# Side-chain changes in an antibody Fv against an iron-only hydrogenase system regulator

The target was a bacterial iron-only hydrogenase system regulator: MKKIVILGIHITNIVKDAVIVQDILTKFGCSIKTRLGLHDIEEDYTQTKRLILLELSGDEDEMQKLENELLKIEGLEVQKMTF

The starting Fv, with heavy (HC) and light (LC) chains each numbered sequentially, was: VH: EVQLVQSGAEVKKPGASVKVSCKASGYTIADRLMHWVRQAPGQGLEWIGGIKVNSNFIKYRRKFQGRVTMTADTSTSTVYMELSSLRSEDTAVYYCTRMKYDGSYSYLFYWGQGTLVTVSS VL: DVQVTQSPSSLSASVGDRVTITCRSSQSIDDDFGLSKLSWYLHKPGKAPQLLIYGASNRASGVPDRFSGSGSGTDFTLTISSLQPEDFATYYCLQDWDYPYTFGQGTKVEIK

Structure prediction before any mutation:
């Protein structure tokens, strides 16, 4: 049975972390089927936070390494859903 | 300056549980990946597991699965490792440690002072 | 799991000697940009482990120049160019590319 894996990435300091997160996503591009960026336009004008959703596909070992690298980033919230 | 301060040494009997604490000075731990590592007498370093509270992430090395529980109290900046069903081979110094990472390089930079857990009849 | 094997398990050396310790992983621990997820630690009884080298070859802040690291992929080396009295300790490599994170078995460097 094919597993569906979704990673949620909440960037709490976009100035500090956006480049690092993008570099990691580029390194793992072959594991990312869908990327969706979200933000709440009704929040405070000083918003430095961003939510990214990733639908993963391909090699399970590579998916785990992507998650491992994201978890190392201080200030980054990473959540995983498996269906 | 980041400091990790662990609870004191413990002596336990086989079958008991031990809960070791690790308090981080001067910051919250909710967004930090924290690890536990141990060294039994005459043995090498062994990774036990890691926790990141804000990510609901907990991972244990397979040999500890079912006996170890890692928790955290963000209000006191403290992580805990509880090991149950203790055996004599669980006698070791237990370290908490915090990884640093810049997107390229990662390493265990901050270490607690260690907590000796002795399991003896 | 990624297994990491150190060699030798122990060695005896004199102050001033050049010491070489190797670390071999069961699979590549390089990312797609060729960056190795390998670090080296020094450990003395009663003390917490101390970081020496990260990313296979980068010396940590405050670590003396006599310590150097090299290698990539599966083969890595720690070199102490001129052994000092404070260097008698046990040395460990660690891979953090994949779970579980794994240390090498350790190399004990003893005074001859």
């Amino acid at each position: 049975m094919k597993k569906i894996v979704i990673l949620g990435i909440h960037i709490t300091n976009i100035v500090k972390d956006a480049v690092i997160v993008q570099d990691i996503l580029t390194k793992f591009g072959c594991s990312i089927k869908t990327r969706l960026g979200l933000h709440d336009i009704e929040e405070d004008y000083t918003q430095t936070k961003r939510l990214i959703l990733l639908e993963l596909s391909g090699d399970e070992d590579e998916m785990q390494k992507l998650e491992n690298e994201l978890l190392k980033i201080e200030g980054l919230e990473v959540q995983k859903m498996t269906f | 300056e980041v400091q990790l301060v662990q609870s004191g040494a413990e002596v336990k009997k086989p079958g008991a549980s031990v809960k070791v604490s690790c308090k981080a000075s001067g910051y919250t731990i909710a967004d930090r990946l924290m690890h536990w590592v141990r060294q039994a007498p005459g043995q090498g370093l062994e990774w036990i597991g890691g926790i990141k509270v804000n990510s609901n992430f907990i991972k244990y090395r397979r040999k500890f699965q079912g006996r170890v529980t890692m928790t955290a109290d963000t209000s006191t900046s403290t992580v805990y490792m509880e090991l149950s069903s203790l055996r004599s081979e669980d006698t070791a110094v237990y370290y908490c440690t915090r990884m640093k990472y810049d997107g390229s390089y990662s390493y265990l930079f901050y270490w607690g002072q260690g907590t000796l857990v002795t399991v003896s009849s | 799991d990624v297994q990491v094997t150190q060699s030798p398990s122990s060695l005896s050396a004199s102050v001033g000697d050049r010491v070489t310790i190797t670390c071999r992983s069961s699979q590549s621990i390089d990312d797609d940009f060729g960056l190795s997820k390998l670090s080296w630690y020094l450990h003395k009884p009663g003390k917490a482990p101390q970081l020496l080298i990260y990313g296979a070859s980068n010396r940590a802040s405050g670590v003396p120049d006599r310590f150097s690291g090299s290698g990539s992929g599966t083969d890595f080396t720690l070199t102490i160019s001129s052994l000092q009295p404070e260097d008698f300790a046990t040395y460990y490599c660690l891979q953090d590319w994949d779970y579980p994170y794994t240390f090498g078995q350790g190399t004990k460097v003893e005074i001859k």

All structures and effects described here were predicted by a structural model and, however plausible, have not been verified by measurement.

## Y to Q at HC position 101

With Y changed to Q at HC position 101, predicted affinity increased. In CDR-H3, the tyrosine had lain against target I24, E69, K72 and I73 and hydrogen-bonded to E69. The glutamine instead met target I20, I73 and E74, and its backbone hydrogen-bonded to E74.

The slimmer polar residue may have let the loop settle more comfortably, outweighing losses that included the salt bridge from HC R32 to target E74. This mutant became the working design, the basis for subsequent changes and comparisons.

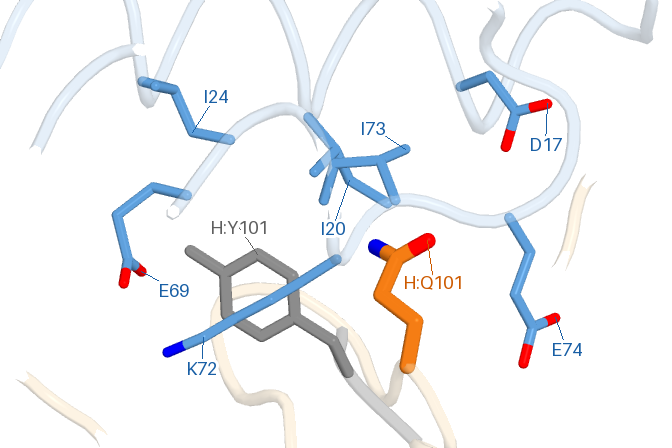
Y to Q at HC position 101, with the old side chain gray, the new one orange and target residues, including I20, E69 and E74, blue. These views use one predicted model apiece and draw its polar contacts as dashes; the text counts only contacts that most of the models share.

## S to Y at HC position 104

When Y replaced S at HC position 104, computed affinity held about level. The CDR-H3 serine had hydrogen-bonded to target D23; tyrosine kept that bond and rested against target I20 and D23. Elsewhere, HC N56 gained backbone hydrogen bonds while HC D31 and HC N54 lost contacts, so gains and losses may have cancelled. The change was not kept.

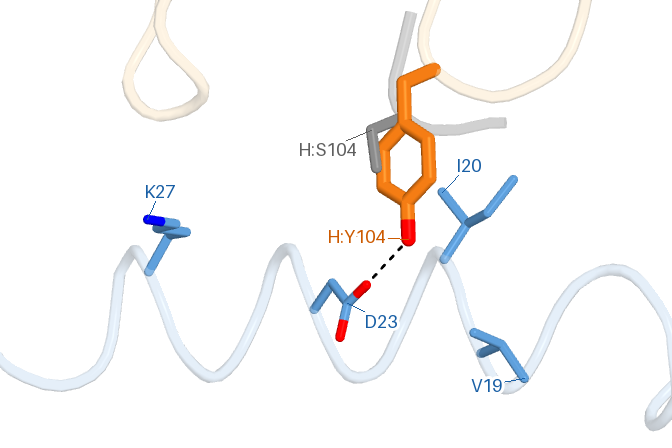
S to Y at HC position 104, beside target V19, I20, D23 and K27.

## K to S at HC position 52

For the mutant with K to S at HC position 52, predicted affinity fell far below that of the working design. This CDR-H2 lysine had touched target L71 and hydrogen-bonded to the backbone of target L71, I73 and L76, where a helix gave way to a loop.

Exposed carbonyls at a helix end suit an ammonium group, and serine probably lacked both the reach and the charge to substitute. The mutant could not be placed reliably on the target, so its own contacts were unknown. Lysine stayed.

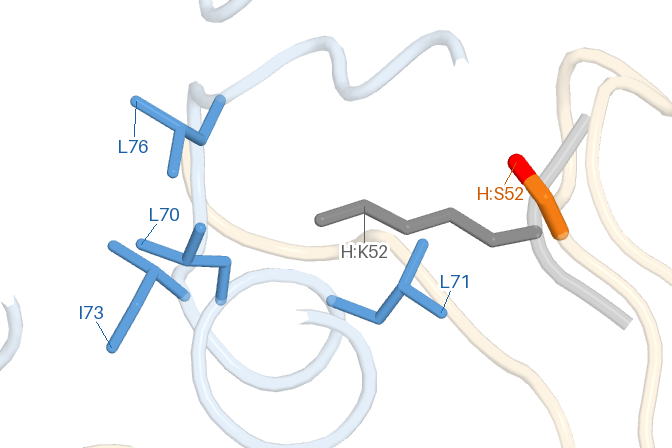
K to S at HC position 52, overlaid on the earlier pose with target L71, I73 and L76.

## S to A at HC position 55

The S to A change at HC position 55 was predicted to hurt binding. The CDR-H2 serine had sat against target V78, in a strand, and hydrogen-bonded to its backbone. Alanine preserved the contact but had no hydroxyl for the bond, which probably accounted for the decline, although HC N54 also switched partners. Serine was retained.

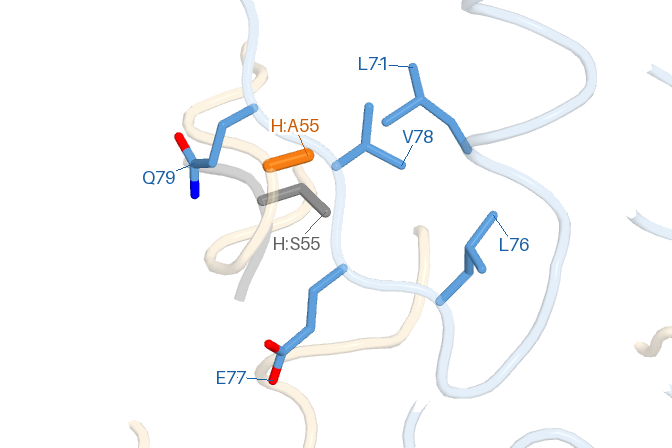
S to A at HC position 55, near target E77, V78 and Q79.

## N to H at HC position 54

The mutant with N to H at HC position 54 was expected to bind about as strongly as the working design. Histidine gave up the asparagine's contact with target E77 and its hydrogen bond to the backbone of target L76. The bond from its own backbone to target Q79 survived, suggesting that the main chain mattered more than the side chain at this CDR-H2 position. The change was set aside.

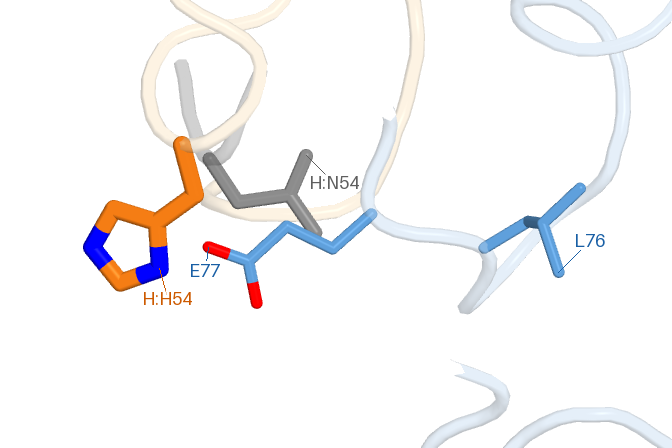
N to H at HC position 54, beside target L76 and E77.

## D to K at LC position 32

Changing D to K at LC position 32 strengthened predicted binding. The CDR-L1 aspartate had held a negative charge near target E62. Lysine formed a salt bridge with that glutamate and also lay against target K27. Turning repulsion into attraction was the likely source of the gain, and LC K32 joined the working design.

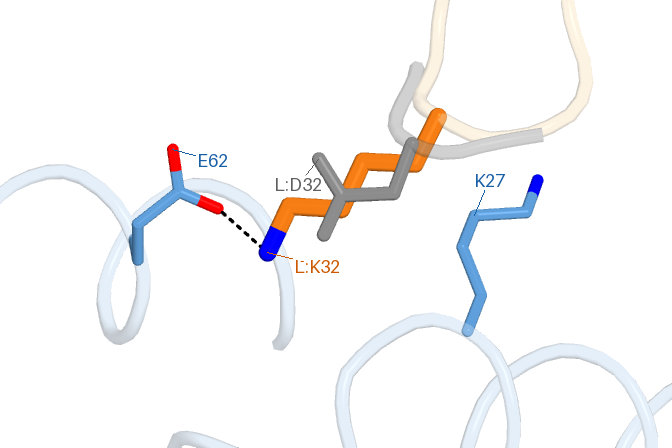
D to K at LC position 32, with target K27 and E62.

## S to E at HC position 55

With S changed to E at HC position 55, predicted affinity decreased sharply. No dependable bound arrangement emerged to compare with the serine's hold on target V78. Glutamate is longer, costly to bury and normally unable to donate a hydrogen bond, any of which could have made it unsuitable beside the target backbone. It was discarded.

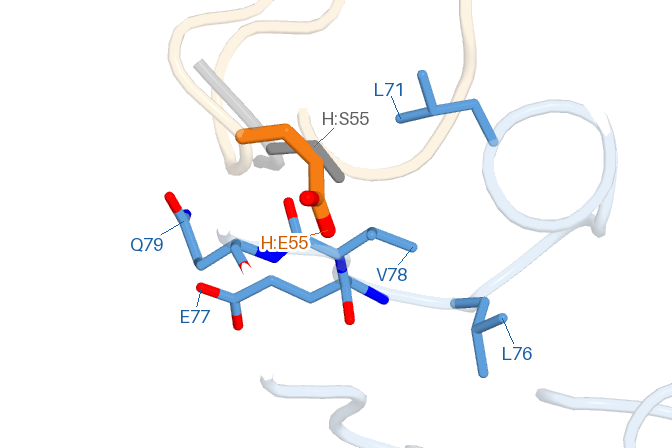
S to E at HC position 55, overlaid on the earlier pose with target L76, E77 and V78.

## S to W at HC position 55

When W replaced S at HC position 55, modelled affinity fell steeply. Tryptophan reached target E67, L70 and L71 as well as V78, but the serine's hydrogen bond vanished, as did the bond from HC K52 to the backbone of target L76. Broader contact apparently could not repay the disturbance to these polar interactions, and the working design stood.

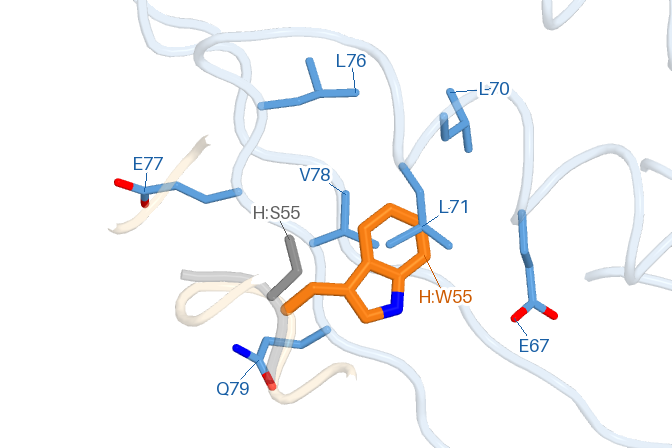
S to W at HC position 55, among target E67, L70, L71 and V78.

## S to I at HC position 55

For the mutant with S to I at HC position 55, computed affinity was far lower than the working design's. Isoleucine touched target L71 and E77 in place of V78, and HC N54 and HC N56 lost their hydrogen bonds to target Q79.

Serine again remained. Taken together, the replacements suggested that removing its hydroxyl was costly and that adding bulk made matters much worse.

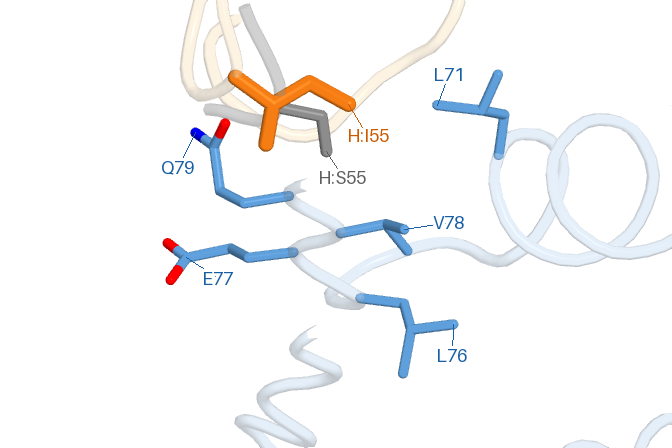
S to I at HC position 55, near target L71, E77, V78 and Q79.

## S to D at HC position 106

The S to D change at HC position 106 hurt predicted binding. The CDR-H3 serine had rested against target K72. Aspartate added a salt bridge to that lysine but also approached the negative charge of target E69, while LC D31 lost its salt bridge to target K27. Repulsion and the cost of desolvating a carboxylate may have exceeded the benefit of the new pairing. The change was dropped.

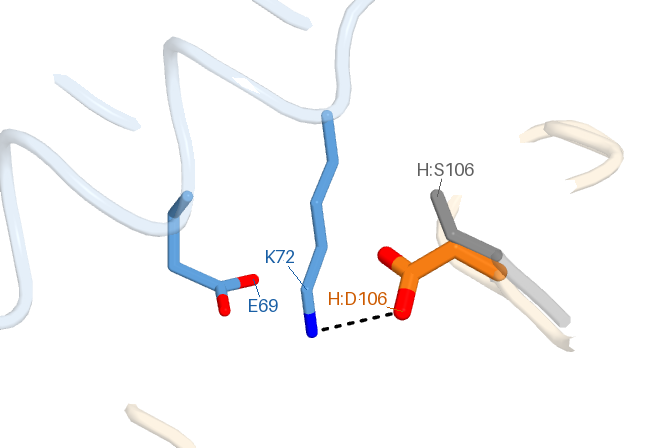
S to D at HC position 106, with target E69 and K72.

## S to W at HC position 104

The mutant with S to W at HC position 104 was predicted to bind about as well as the working design. The serine by then only grazed target I20, whereas tryptophan lay against I20 and D23, though without a hydrogen bond. Covering more surface seemed insufficient in itself, and tryptophan was not adopted.

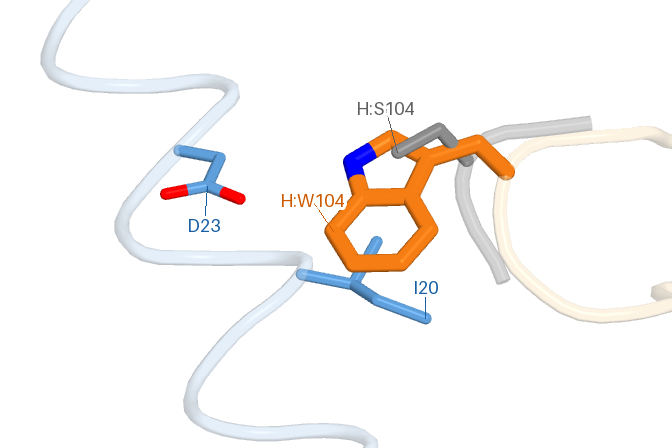
S to W at HC position 104, beside target I20 and D23.

## D to S at LC position 96

Changing D to S at LC position 96 weakened modelled binding. This CDR-L3 residue kept its backbone hydrogen bond to target K72 but lost the salt bridge, and HC M99 also lost contact with that lysine. The charge pairing therefore appeared to contribute beyond the backbone bond, and aspartate stayed.

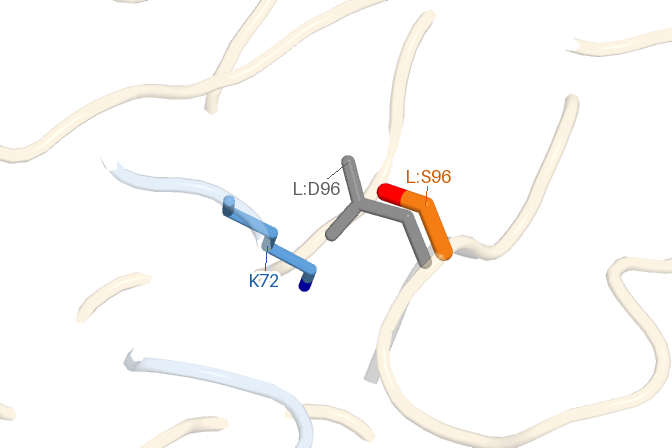
D to S at LC position 96, with target K72.

## D to N at HC position 31

With D changed to N at HC position 31, predicted affinity stayed roughly where it was. In CDR-H1, either residue touched target G75 and made a backbone-to-backbone hydrogen bond with it. Such a bond needs no side-chain charge, which probably explained the tolerance. The working design was unaltered.

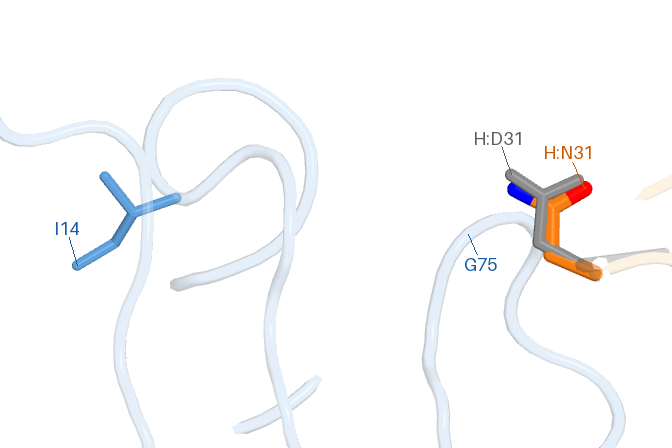
D to N at HC position 31, near target I14 and G75.

## S to Y at HC position 104, alongside LC K32

When Y replaced S at HC position 104 in the design carrying LC K32, computed affinity rose. Where serine had merely brushed target I20, tyrosine lay against I20 and D23 and hydrogen-bonded to D23. HC R32 also regained its salt bridge with target E74. CDR-L1 contacts shifted too, but similar shifts had accompanied neutral and weaker mutants.

In the earlier comparison, serine had already bonded to target D23. Here that bond was a gain, and one tryptophan had not supplied, which may explain the differing results. HC Y104 was carried forward.

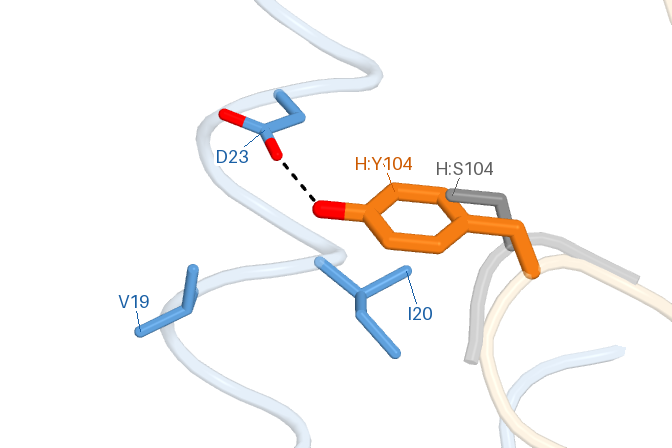
S to Y at HC position 104, beside target V19, I20 and D23.

## L to H at HC position 33

For the mutant with L to H at HC position 33, predicted affinity decreased relative to the working design. The CDR-H1 leucine had contacted target L71 and K72, whereas histidine reached only L71. Nearby, HC D31 lost its backbone bond to target G75, and HC R32 its salt bridge to target E74. The polar ring probably fitted this patch less well than leucine, which was kept.

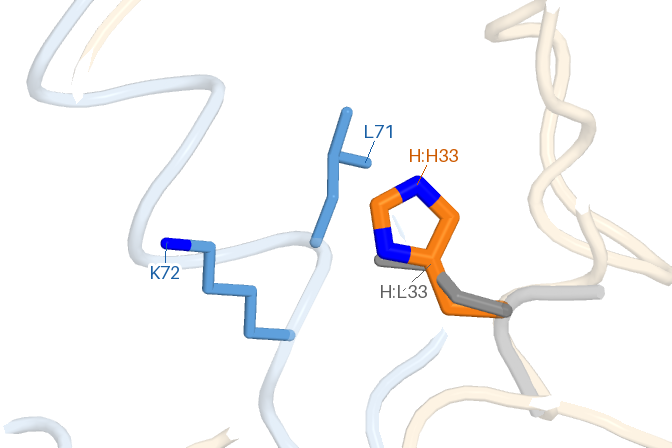
L to H at HC position 33, with target L71 and K72.

## Q to Y at HC position 101

The Q to Y change at HC position 101 was predicted to impair binding. By this stage, the glutamine side chain hydrogen-bonded to target D17 and to the backbone of target E74. Restoring tyrosine added contact with target I20 and K72 but sacrificed those bonds, suggesting again that an amide suited the site better than an aromatic ring. Glutamine remained.

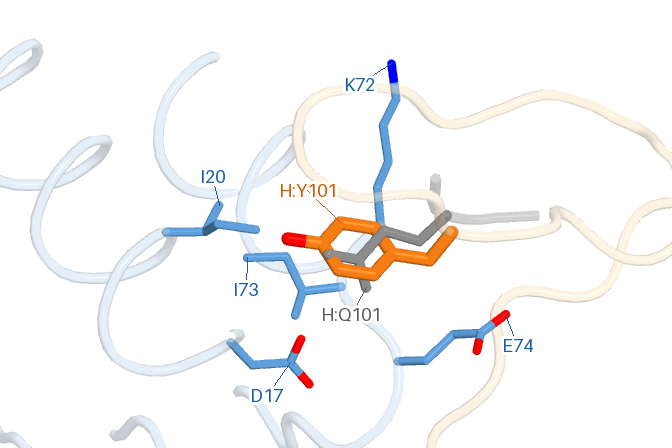
Q to Y at HC position 101, among target D17, I20, K72 and E74.

## The resulting design and the target's preferences

The best design combined Y to Q at HC position 101, D to K at LC position 32 and S to Y at HC position 104. Its predicted binding was far better than that of the starting Fv, and its interface was modelled with confidence.

Its sequence was: VH: EVQLVQSGAEVKKPGASVKVSCKASGYTIADRLMHWVRQAPGQGLEWIGGIKVNSNFIKYRRKFQGRVTMTADTSTSTVYMELSSLRSEDTAVYYCTRMKQDGYYSYLFYWGQGTLVTVSS VL: DVQVTQSPSSLSASVGDRVTITCRSSQSIDDKFGLSKLSWYLHKPGKAPQLLIYGASNRASGVPDRFSGSGSGTDFTLTISSLQPEDFATYYCLQDWDYPYTFGQGTKVEIK

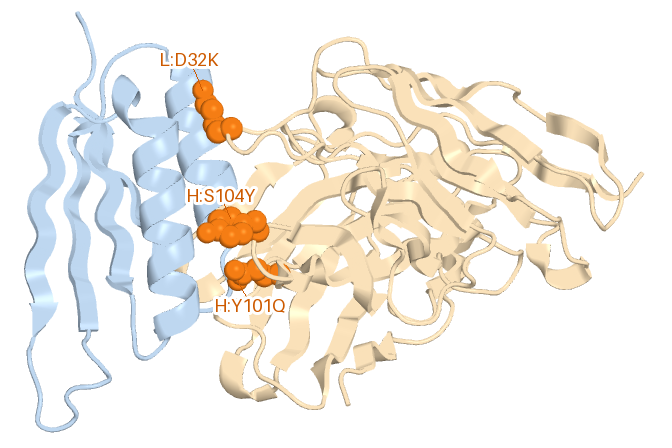
The whole final complex, with the target pale blue, the binder pale orange and the side chains that differ from the start as orange spheres.

The predictions favored precise recognition of the target backbone by CDR-H2: a long, positive donor at HC K52 for the helix end, and a small hydroxyl at HC S55 for target V78. They also favored an aliphatic side chain at HC L33, an amide at HC Q101 and, with LC K32 present, a hydrogen-bonding aromatic at HC Y104. The preferred charges were positive at LC position 32, facing target E62, and negative at LC position 96, facing target K72.

HC positions 31 and 54, which bonded through their backbones, tolerated the changes tried. The changes to avoid, by these predictions, were above all shortening HC K52 or enlarging HC S55. Lesser penalties came from removing the HC S55 hydroxyl or the LC D96 charge, placing histidine at HC position 33 or tyrosine at HC position 101, and putting an acid at HC position 106, close to target E69.